# Fitting a minibinder to enolase

The enolase surface covered by this 66-residue minibinder combines largely hydrophobic strands, short helical stretches with charged side chains, and an acidic loop bearing a tyrosine. All structures and binding effects described here are computed predictions, not measurements.

Target sequence: MSTLPRRFEILLVPEHVEDRGGAAVEDSAVRTAVVETTGERGASGYPRYAGHGIVADVDPETRTVEALLVDGSELDYGLTALVRDWEPG

Starting binder: SLRELWRSMSPAQLDQFAALEKRIYLRFGPQGAREHPEYFLREAEKFLSEDQMTALRAFVRRHARQ

This is the structural model for those sequences.
Amino acid sequence: MSTLPRRFEILLVPEHVEDRGGAAVEDSAVRTAVVETTGERGASGYPRYAGHGIVADVDPETRTVEALLVDGSELDYGLTALVRDWEPG
Amino acid sequence: SLRELWRSMSPAQLDQFAALEKRIYLRFGPQGAREHPEYFLREAEKFLSEDQMTALRAFVRRHARQ
């Protein structure tokens, strides 16, 4: 893909759930939100996405969150953010 | 990180730990465990072993010192 995605889905989950599979991720997510590109880069140097109180700088090639605020705060210990592609329909 | 602690947990303990983290987030917000460490530890003690609780208390202490 030569263009940046307009949207990503962000899931906030307990860190240990990553190893348990997709159903456990879905059941354990404390928050799920679709975020949209802001058209800018964050201080991290990565594209910034925002929506629903979440601000995330995302490396679009690795699908990793490089910086994150949730309602203006950093995540608590024991939680992590996962990125999924967001597709229409 | 909490990686070694998770590896010591049974599947049932892992489910209870995930549920606790979700409960803390929903009640106290995105910094809930940091802001309410006594609640976090007290609730975890209900389902973790003494050895597991020793590790969790050490983790919480390390993060409070930073």
């Amino acid at each position: 893909m030569s263009t940046l995605p307009r949207r990503f889905e962000i899931l906030l989950v307990p860190e240990h759930v990553e190893d348990r599979g997709g159903a456990a991720v879905e059941d354990s997510a404390v928050r799920t939100a679709v975020v949209e590109t802001t058209g800018e880069r964050g201080a991290s140097g990565y594209p910034r996405y925002a929506g629903h109180g979440i601000v995330a700088d995302v490396d679009p090639e690795t699908r990793t969150v490089e910086a994150l605020l949730v309602d203006g705060s950093e995540l608590d210990y024991g939680l992590t953010a996962l990125v999924r592609d967001w597709e229409p329909g | 990180s909490l990686r070694e602690l998770w590896r010591s947990m049974s599947p049932a303990q892992l489910d209870q730990f995930a549920a606790l983290e979700k409960r803390i987030y929903l009640r106290f917000g995105p910094q809930g465990a940091r802001e309410h460490p006594e609640y976090f530890l007290r609730e975890a003690e209900k389902f973790l072993s003494e050895d597991q609780m020793t590790a969790l208390r050490a983790f919480v202490r390390r993060h409070a010192r930073q």

Each variant mutates the baseline, meaning the best binder so far. Residues belong to the binder unless identified as the target's.

## The helices and the central loop

What does L14Y/Y25N do in the second helix?

Prediction: Predicted binding is reduced. Leu14 originally rests against target His16, and Tyr25 against target Leu12, Val30 and Arg31. Losing the ring at 25 may matter, but the variant cannot be placed reliably, so its contacts are unknown.

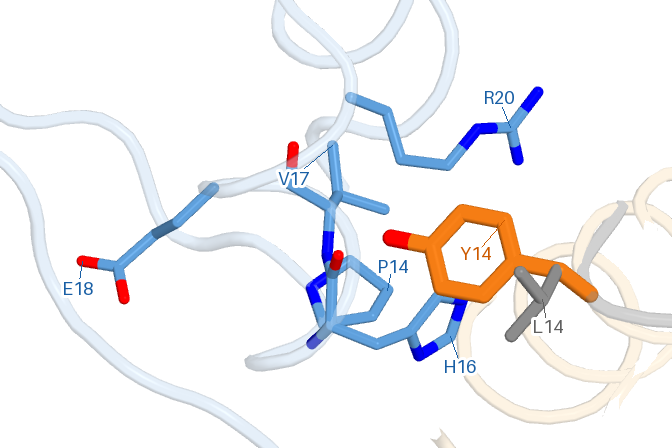
L14Y, laid onto the baseline's pose near target His16 and Arg20, with the old side chain gray, the new one orange and target residues blue. The close-ups each come from a single predicted structure, whose polar contacts are dashed; the discussion ignores those that don't recur across predictions.

How does R34K fare in the central loop?

Prediction: Predicted binding is essentially unchanged. Arg34 touches target Tyr77 and hydrogen-bonds through its backbone to target Asp76. Lysine might do likewise, though the modelled placement is too uncertain to tell.

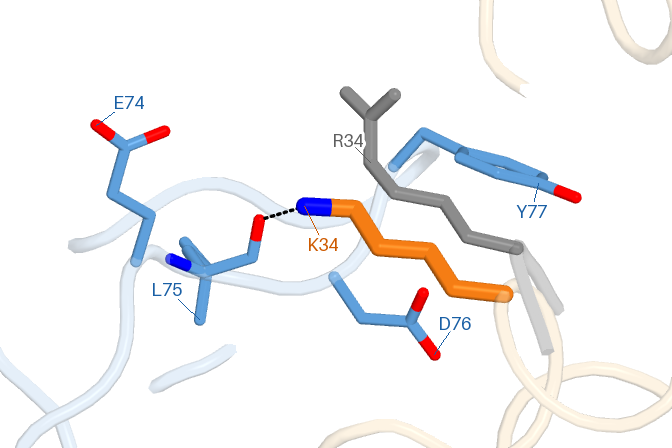
R34K beside target Asp76 and Tyr77.

What follows from W6Y/L14K/A33I?

Prediction: Modelled binding stays about level. Tyr6 adds a hydrogen bond to target Glu15, Lys14 loses leucine's packing against target His16, and Ile33 leans on target Asp76 instead of Tyr77. Gains and losses may cancel.

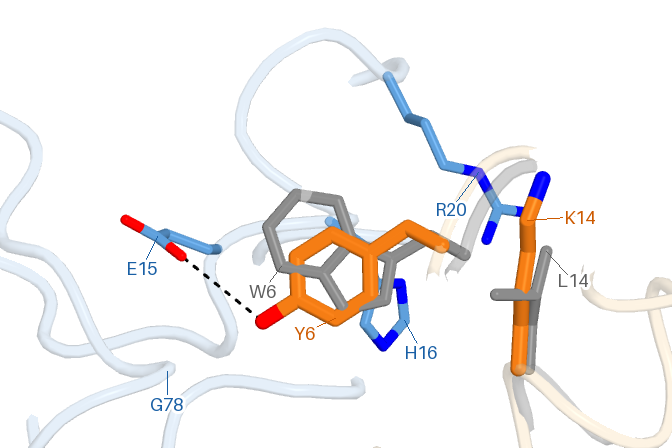
W6Y/L14K near target Glu15, His16 and Arg20.

And W6E alone, in the first helix?

Prediction: This variant is predicted to bind more tightly and becomes the baseline. Glu6 retains tryptophan's contact with target His16 but brings a like charge near target Glu15, normally a penalty. The benefit may be indirect: Leu2 gains a backbone hydrogen bond to target Glu15, and Arg3 a salt bridge to target Glu18.

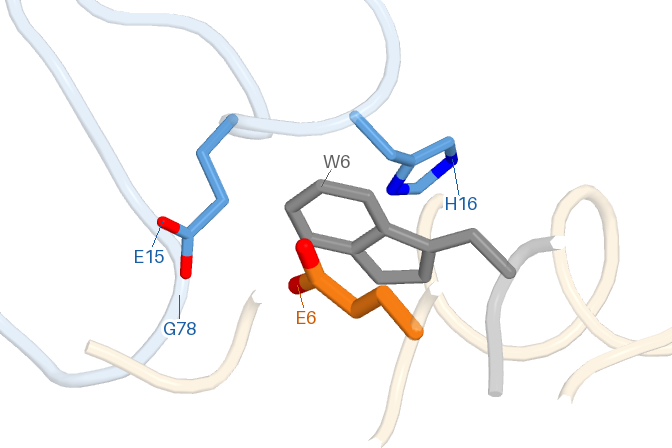
W6E beside target Glu15 and His16.

What happens when R3H/A18F/R34Y introduces aromatic rings?

Prediction: Predicted binding is greatly reduced. The mutations remove the arginines that pair with target Glu18 and Glu74, and enlarge the residue facing target Pro14. Lost charge pairing or crowding could be responsible, but no dependable structure is available to decide.

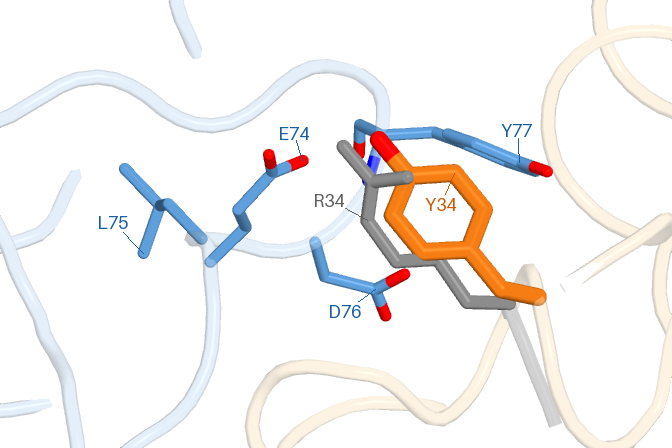
R34Y, laid onto the baseline's pose near target Glu74, Asp76 and Tyr77.

## The second helix and the target's strands

How does E21Q/Y25F, removing a charge and a hydroxyl, affect the complex?

Prediction: Predicted binding is greatly improved, and both mutations are carried forward. Where Glu21 simply touched target Gly78, Gln21 hydrogen-bonds to that residue's backbone and to target His16, and lies against target Pro14 and Leu79. Phe25 gives up a hydrogen bond to target Arg31 but adds contact with target Leu12 and Leu79.

An amide can donate hydrogen bonds where a carboxylate cannot, and a ring without a hydroxyl is easier to bury among leucines. Either effect could explain the gain.

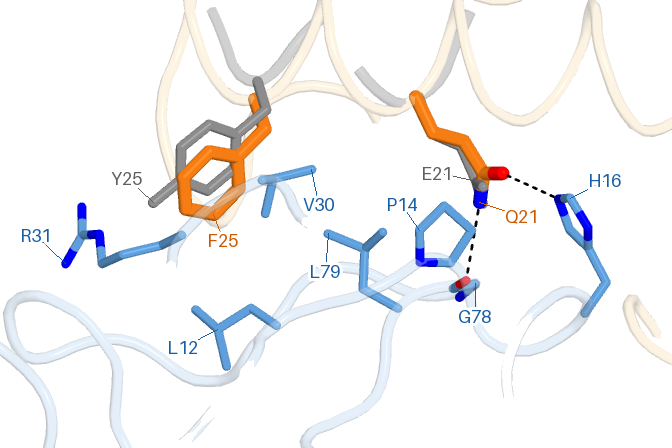
E21Q/Y25F among target Leu12, His16, Gly78 and Leu79.

What is the effect of F25Y/A33L/F40L?

Prediction: The result is a poorer predicted binder. Tyr25 recovers the hydrogen bond to target Arg31 but leaves target Leu12. Leu33 keeps alanine's contacts, while Leu40 loses phenylalanine's hold on target Tyr77. Thinner hydrophobic packing at either site is a plausible cause.

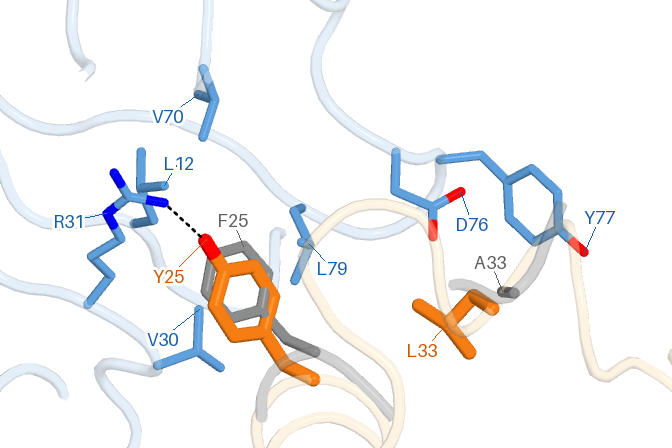
F25Y/A33L with target Leu12, Arg31 and Tyr77.

What if F25M exchanges the ring for a flexible chain?

Prediction: The variant is predicted to bind far more weakly. Met25 still meets target Val30 and Arg31, but no longer Leu12 or Leu79. This patch seems to need the breadth of a ring as well as hydrophobicity.

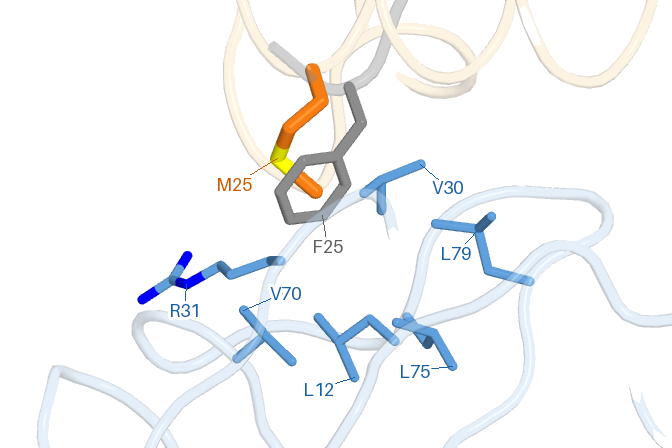
F25M facing target Leu12, Val30, Arg31 and Leu79.

Does S49T, in a later loop, alter anything?

Prediction: Predicted binding is about the same. Neither serine nor threonine makes lasting contact with the target, which probably explains the tolerance.

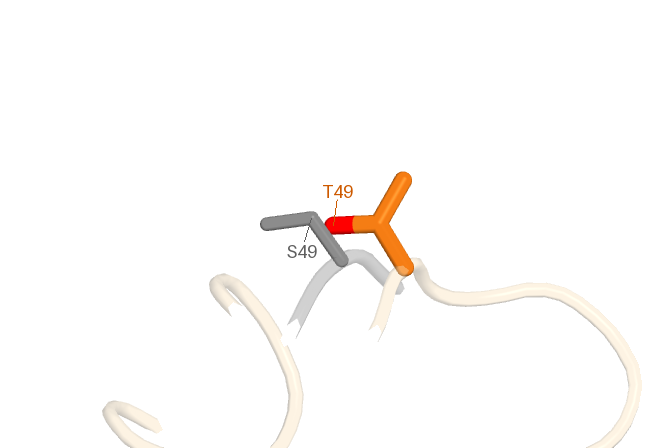
S49T, with no target residue near enough to draw.

What does A18F do by itself in the second helix?

Prediction: It is predicted to destabilize the complex. Ala18 only grazes the target, whereas Phe18 presses on target Pro14 and Val17. Meanwhile Arg3 loses its salt bridge to target Glu15, and Leu2 its contact with target Tyr77, suggesting that the bulk displaces the first helix.

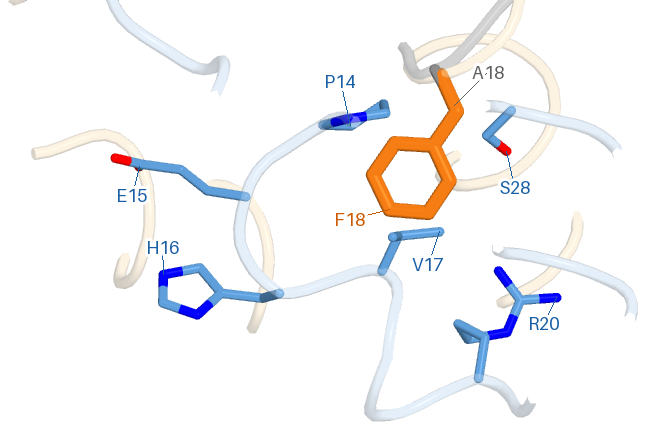
A18F beside target Pro14 and Val17.

## Around the target's Tyr77 and His16

How does the binder respond to R3K/A33Q/H63E?

Prediction: Predicted binding is improved, making this the new baseline. Gln33 keeps alanine's backbone hydrogen bonds, adds a bond to the backbone of target Tyr77, and settles against target Asp76. Lys3 lacks arginine's salt bridges to target Glu15 and Glu18, while Glu63 touches target Tyr77 as histidine did. A closer grip on the target's loop could explain the gain, but no mutation here is tested alone.

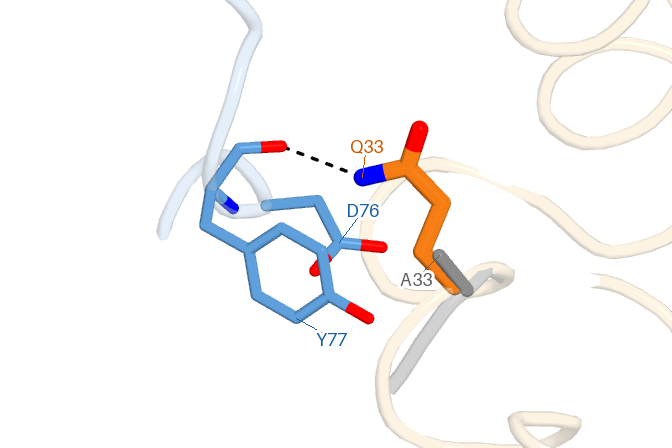
A33Q against target Asp76 and Tyr77.

Where does Q21F/E63D lead?

Prediction: Weaker binding is expected. Phe21 preserves contact with target Pro14 and Leu79 but cannot form glutamine's hydrogen bonds to target His16 and Gly78. Asp63 still reaches target Tyr77, so the missing bonds are the likelier, though unproven, cause.

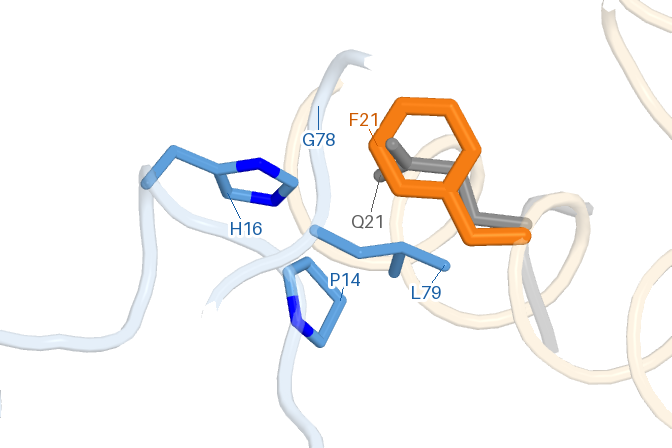
Q21F among target Pro14, His16, Gly78 and Leu79.

What does R34K do on this baseline?

Prediction: It leaves predicted binding practically unchanged. Lys34 loses arginine's salt bridge to target Asp76 but keeps the backbone hydrogen bond to it, along with packing against target Tyr77. The salt bridge appears dispensable.

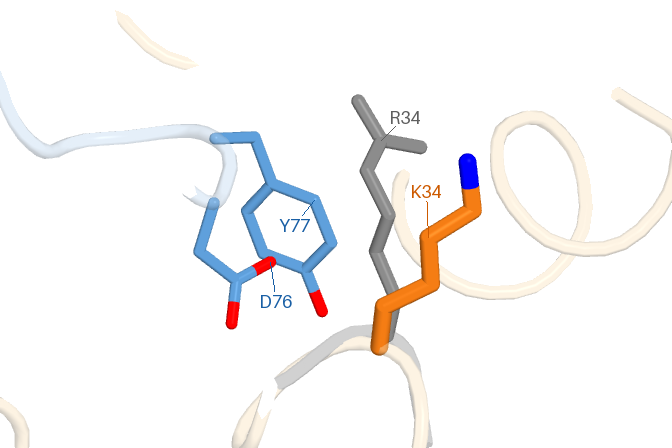
R34K next to target Asp76 and Tyr77.

How does a long, charged side chain fare in A18R?

Prediction: This is a much poorer predicted binder. Arg18 engages target Pro14, His16 and Ser28, which alanine only brushed, and hydrogen-bonds to the serine. However, Phe17 parts from target His16 and Gln21 from target Pro14. As with phenylalanine, a large residue here seems to gain contacts at the expense of others.

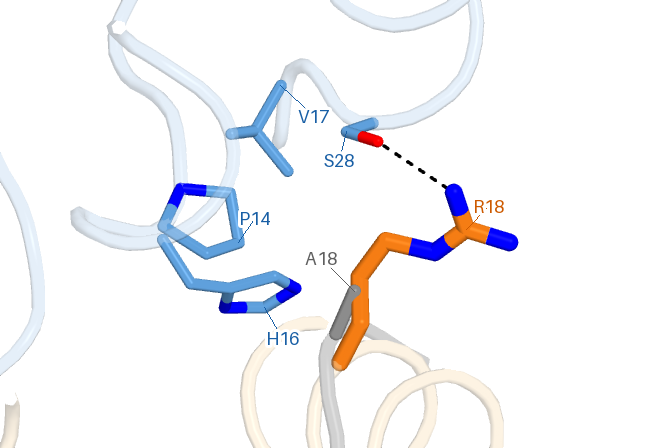
A18R near target Pro14, His16 and Ser28.

## The hydrophobic patch and the adjoining loop

What comes of K22R/F25Y?

Prediction: Predicted binding is reduced. Arg22 reproduces lysine's contacts with target Ala29 and Val30. Tyr25 hydrogen-bonds to target Arg31 but loses target Val70, and Gln21 slips off target Leu79. The hydroxyl may shift how the ring sits.

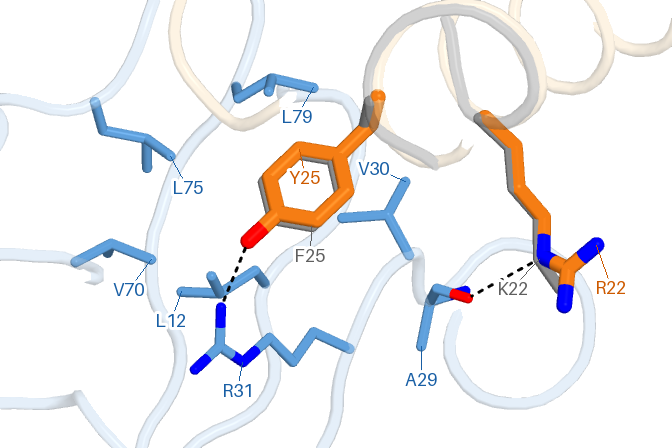
K22R/F25Y with target Ala29, Val30, Arg31 and Val70.

What if E6W/F25Y restores two starting residues?

Prediction: The pair is predicted to destabilize the complex. Trp6 adds contact with target Gly78, but Leu2 and Lys3 lose their packing against the target. Tyr25 again trades target Val70 for a bond to target Arg31. Both reversions may contribute.

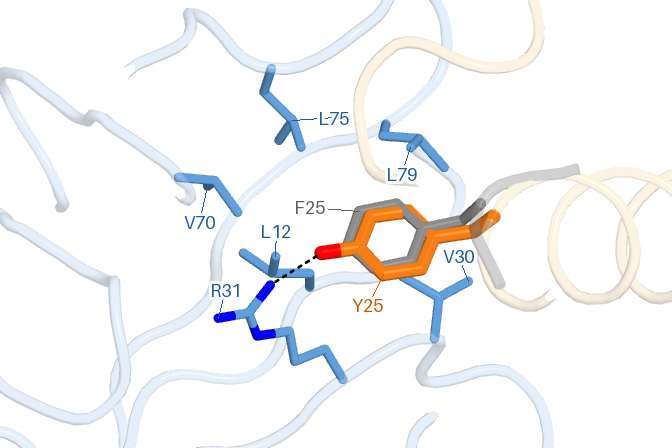
F25Y near target Leu12, Arg31 and Val70.

How does K3D/P30N/F40V compare with the baseline?

Prediction: There is little difference in predicted binding. Pro30 bonds backbone to backbone with target Asp76, whereas Asn30 hydrogen-bonds to the target backbone at Val70, Glu74 and Asp76. That may offset Asp3 placing a like charge near target Glu15 and Val40 scarcely reaching target Tyr77. The baseline stands.

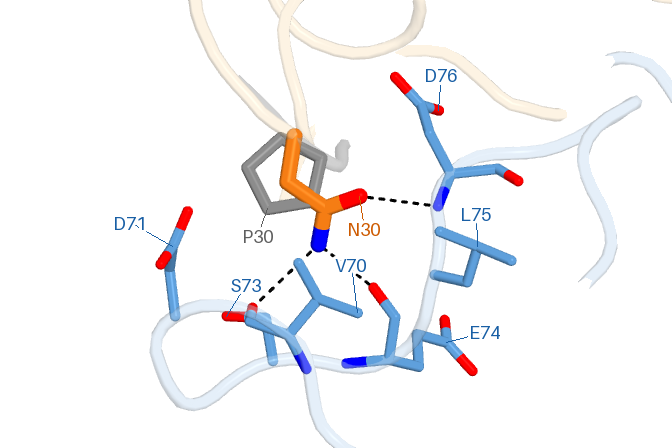
P30N alongside target Val70, Glu74 and Asp76.

What about P30R/V60Y, in the central loop and fourth helix?

Prediction: Predicted binding falls sharply. Arg30 hydrogen-bonds to target Val70 and Ser73, and Tyr60 meets target Tyr77 more fully than valine did. Yet proline's backbone bond to target Asp76 disappears, and Phe17, Gln21 and Phe25 each lose packing. The larger residues may push the second helix out of position.

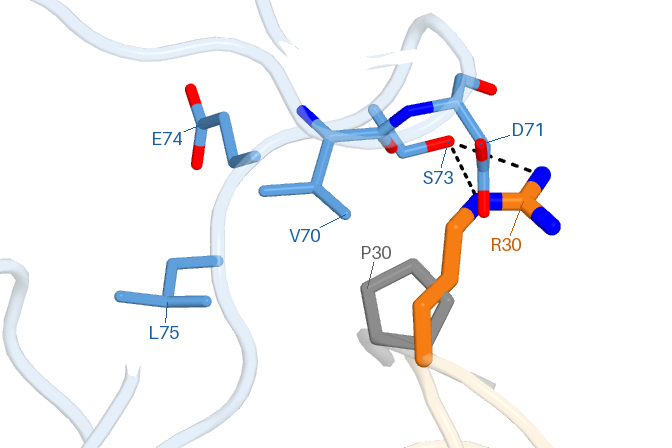
P30R beside target Val70, Asp71 and Ser73.

How does F25M behave on the present baseline?

Prediction: Much weaker binding is again predicted. Phe25 spans target Leu12, Val30, Arg31 and Val70, of which methionine retains only Val30. Gln21 also loses its hydrogen bond to target His16, suggesting that the ring helps position its neighbors.

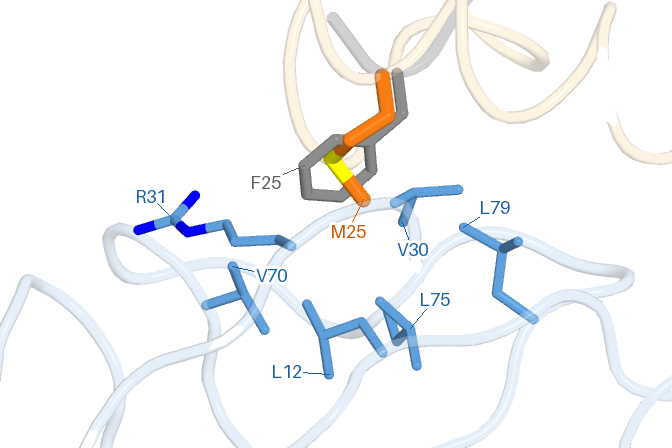
F25M opposite target Leu12, Val30, Arg31 and Val70.

## The whole interface

The best design carries R3K/W6E/E21Q/Y25F/A33Q/H63E. Its interface is modelled with confidence, and it is predicted to bind far more tightly than the starting binder.

Final binder: SLKELERSMSPAQLDQFAALQKRIFLRFGPQGQREHPEYFLREAEKFLSEDQMTALRAFVRREARQ

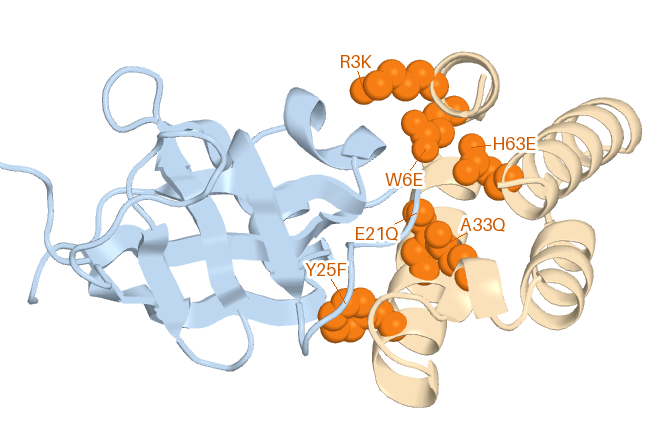
The final complex, with the target pale blue, the binder pale orange and side chains that differ from the start as orange spheres.

On the second helix, the predictions favor phenylalanine at 25, covering the target patch around Leu12 and Val30, together with glutamine at 21, hydrogen-bonding to target His16 and Gly78. They also prefer a small alanine at 18 and, in the first helix, glutamate over tryptophan at 6.

Binder residues 30 to 34 hold the target's acidic loop largely through backbone hydrogen bonds, which may be why several substitutions there are tolerated. Proline or asparagine at 30, glutamine at 33, and arginine or lysine at 34 are all compatible with good predicted binding. Phe40, Phe59 and Glu63 complete the packing around target Tyr77.

The predictions disfavor methionine at 25 and bulky residues at 18. Tyrosine at 25, phenylalanine at 21 and arginine at 30 are also suspect, although each is introduced only alongside other mutations. On this surface, an added contact seldom improves predicted binding if it disturbs the fit of Gln21 and Phe25.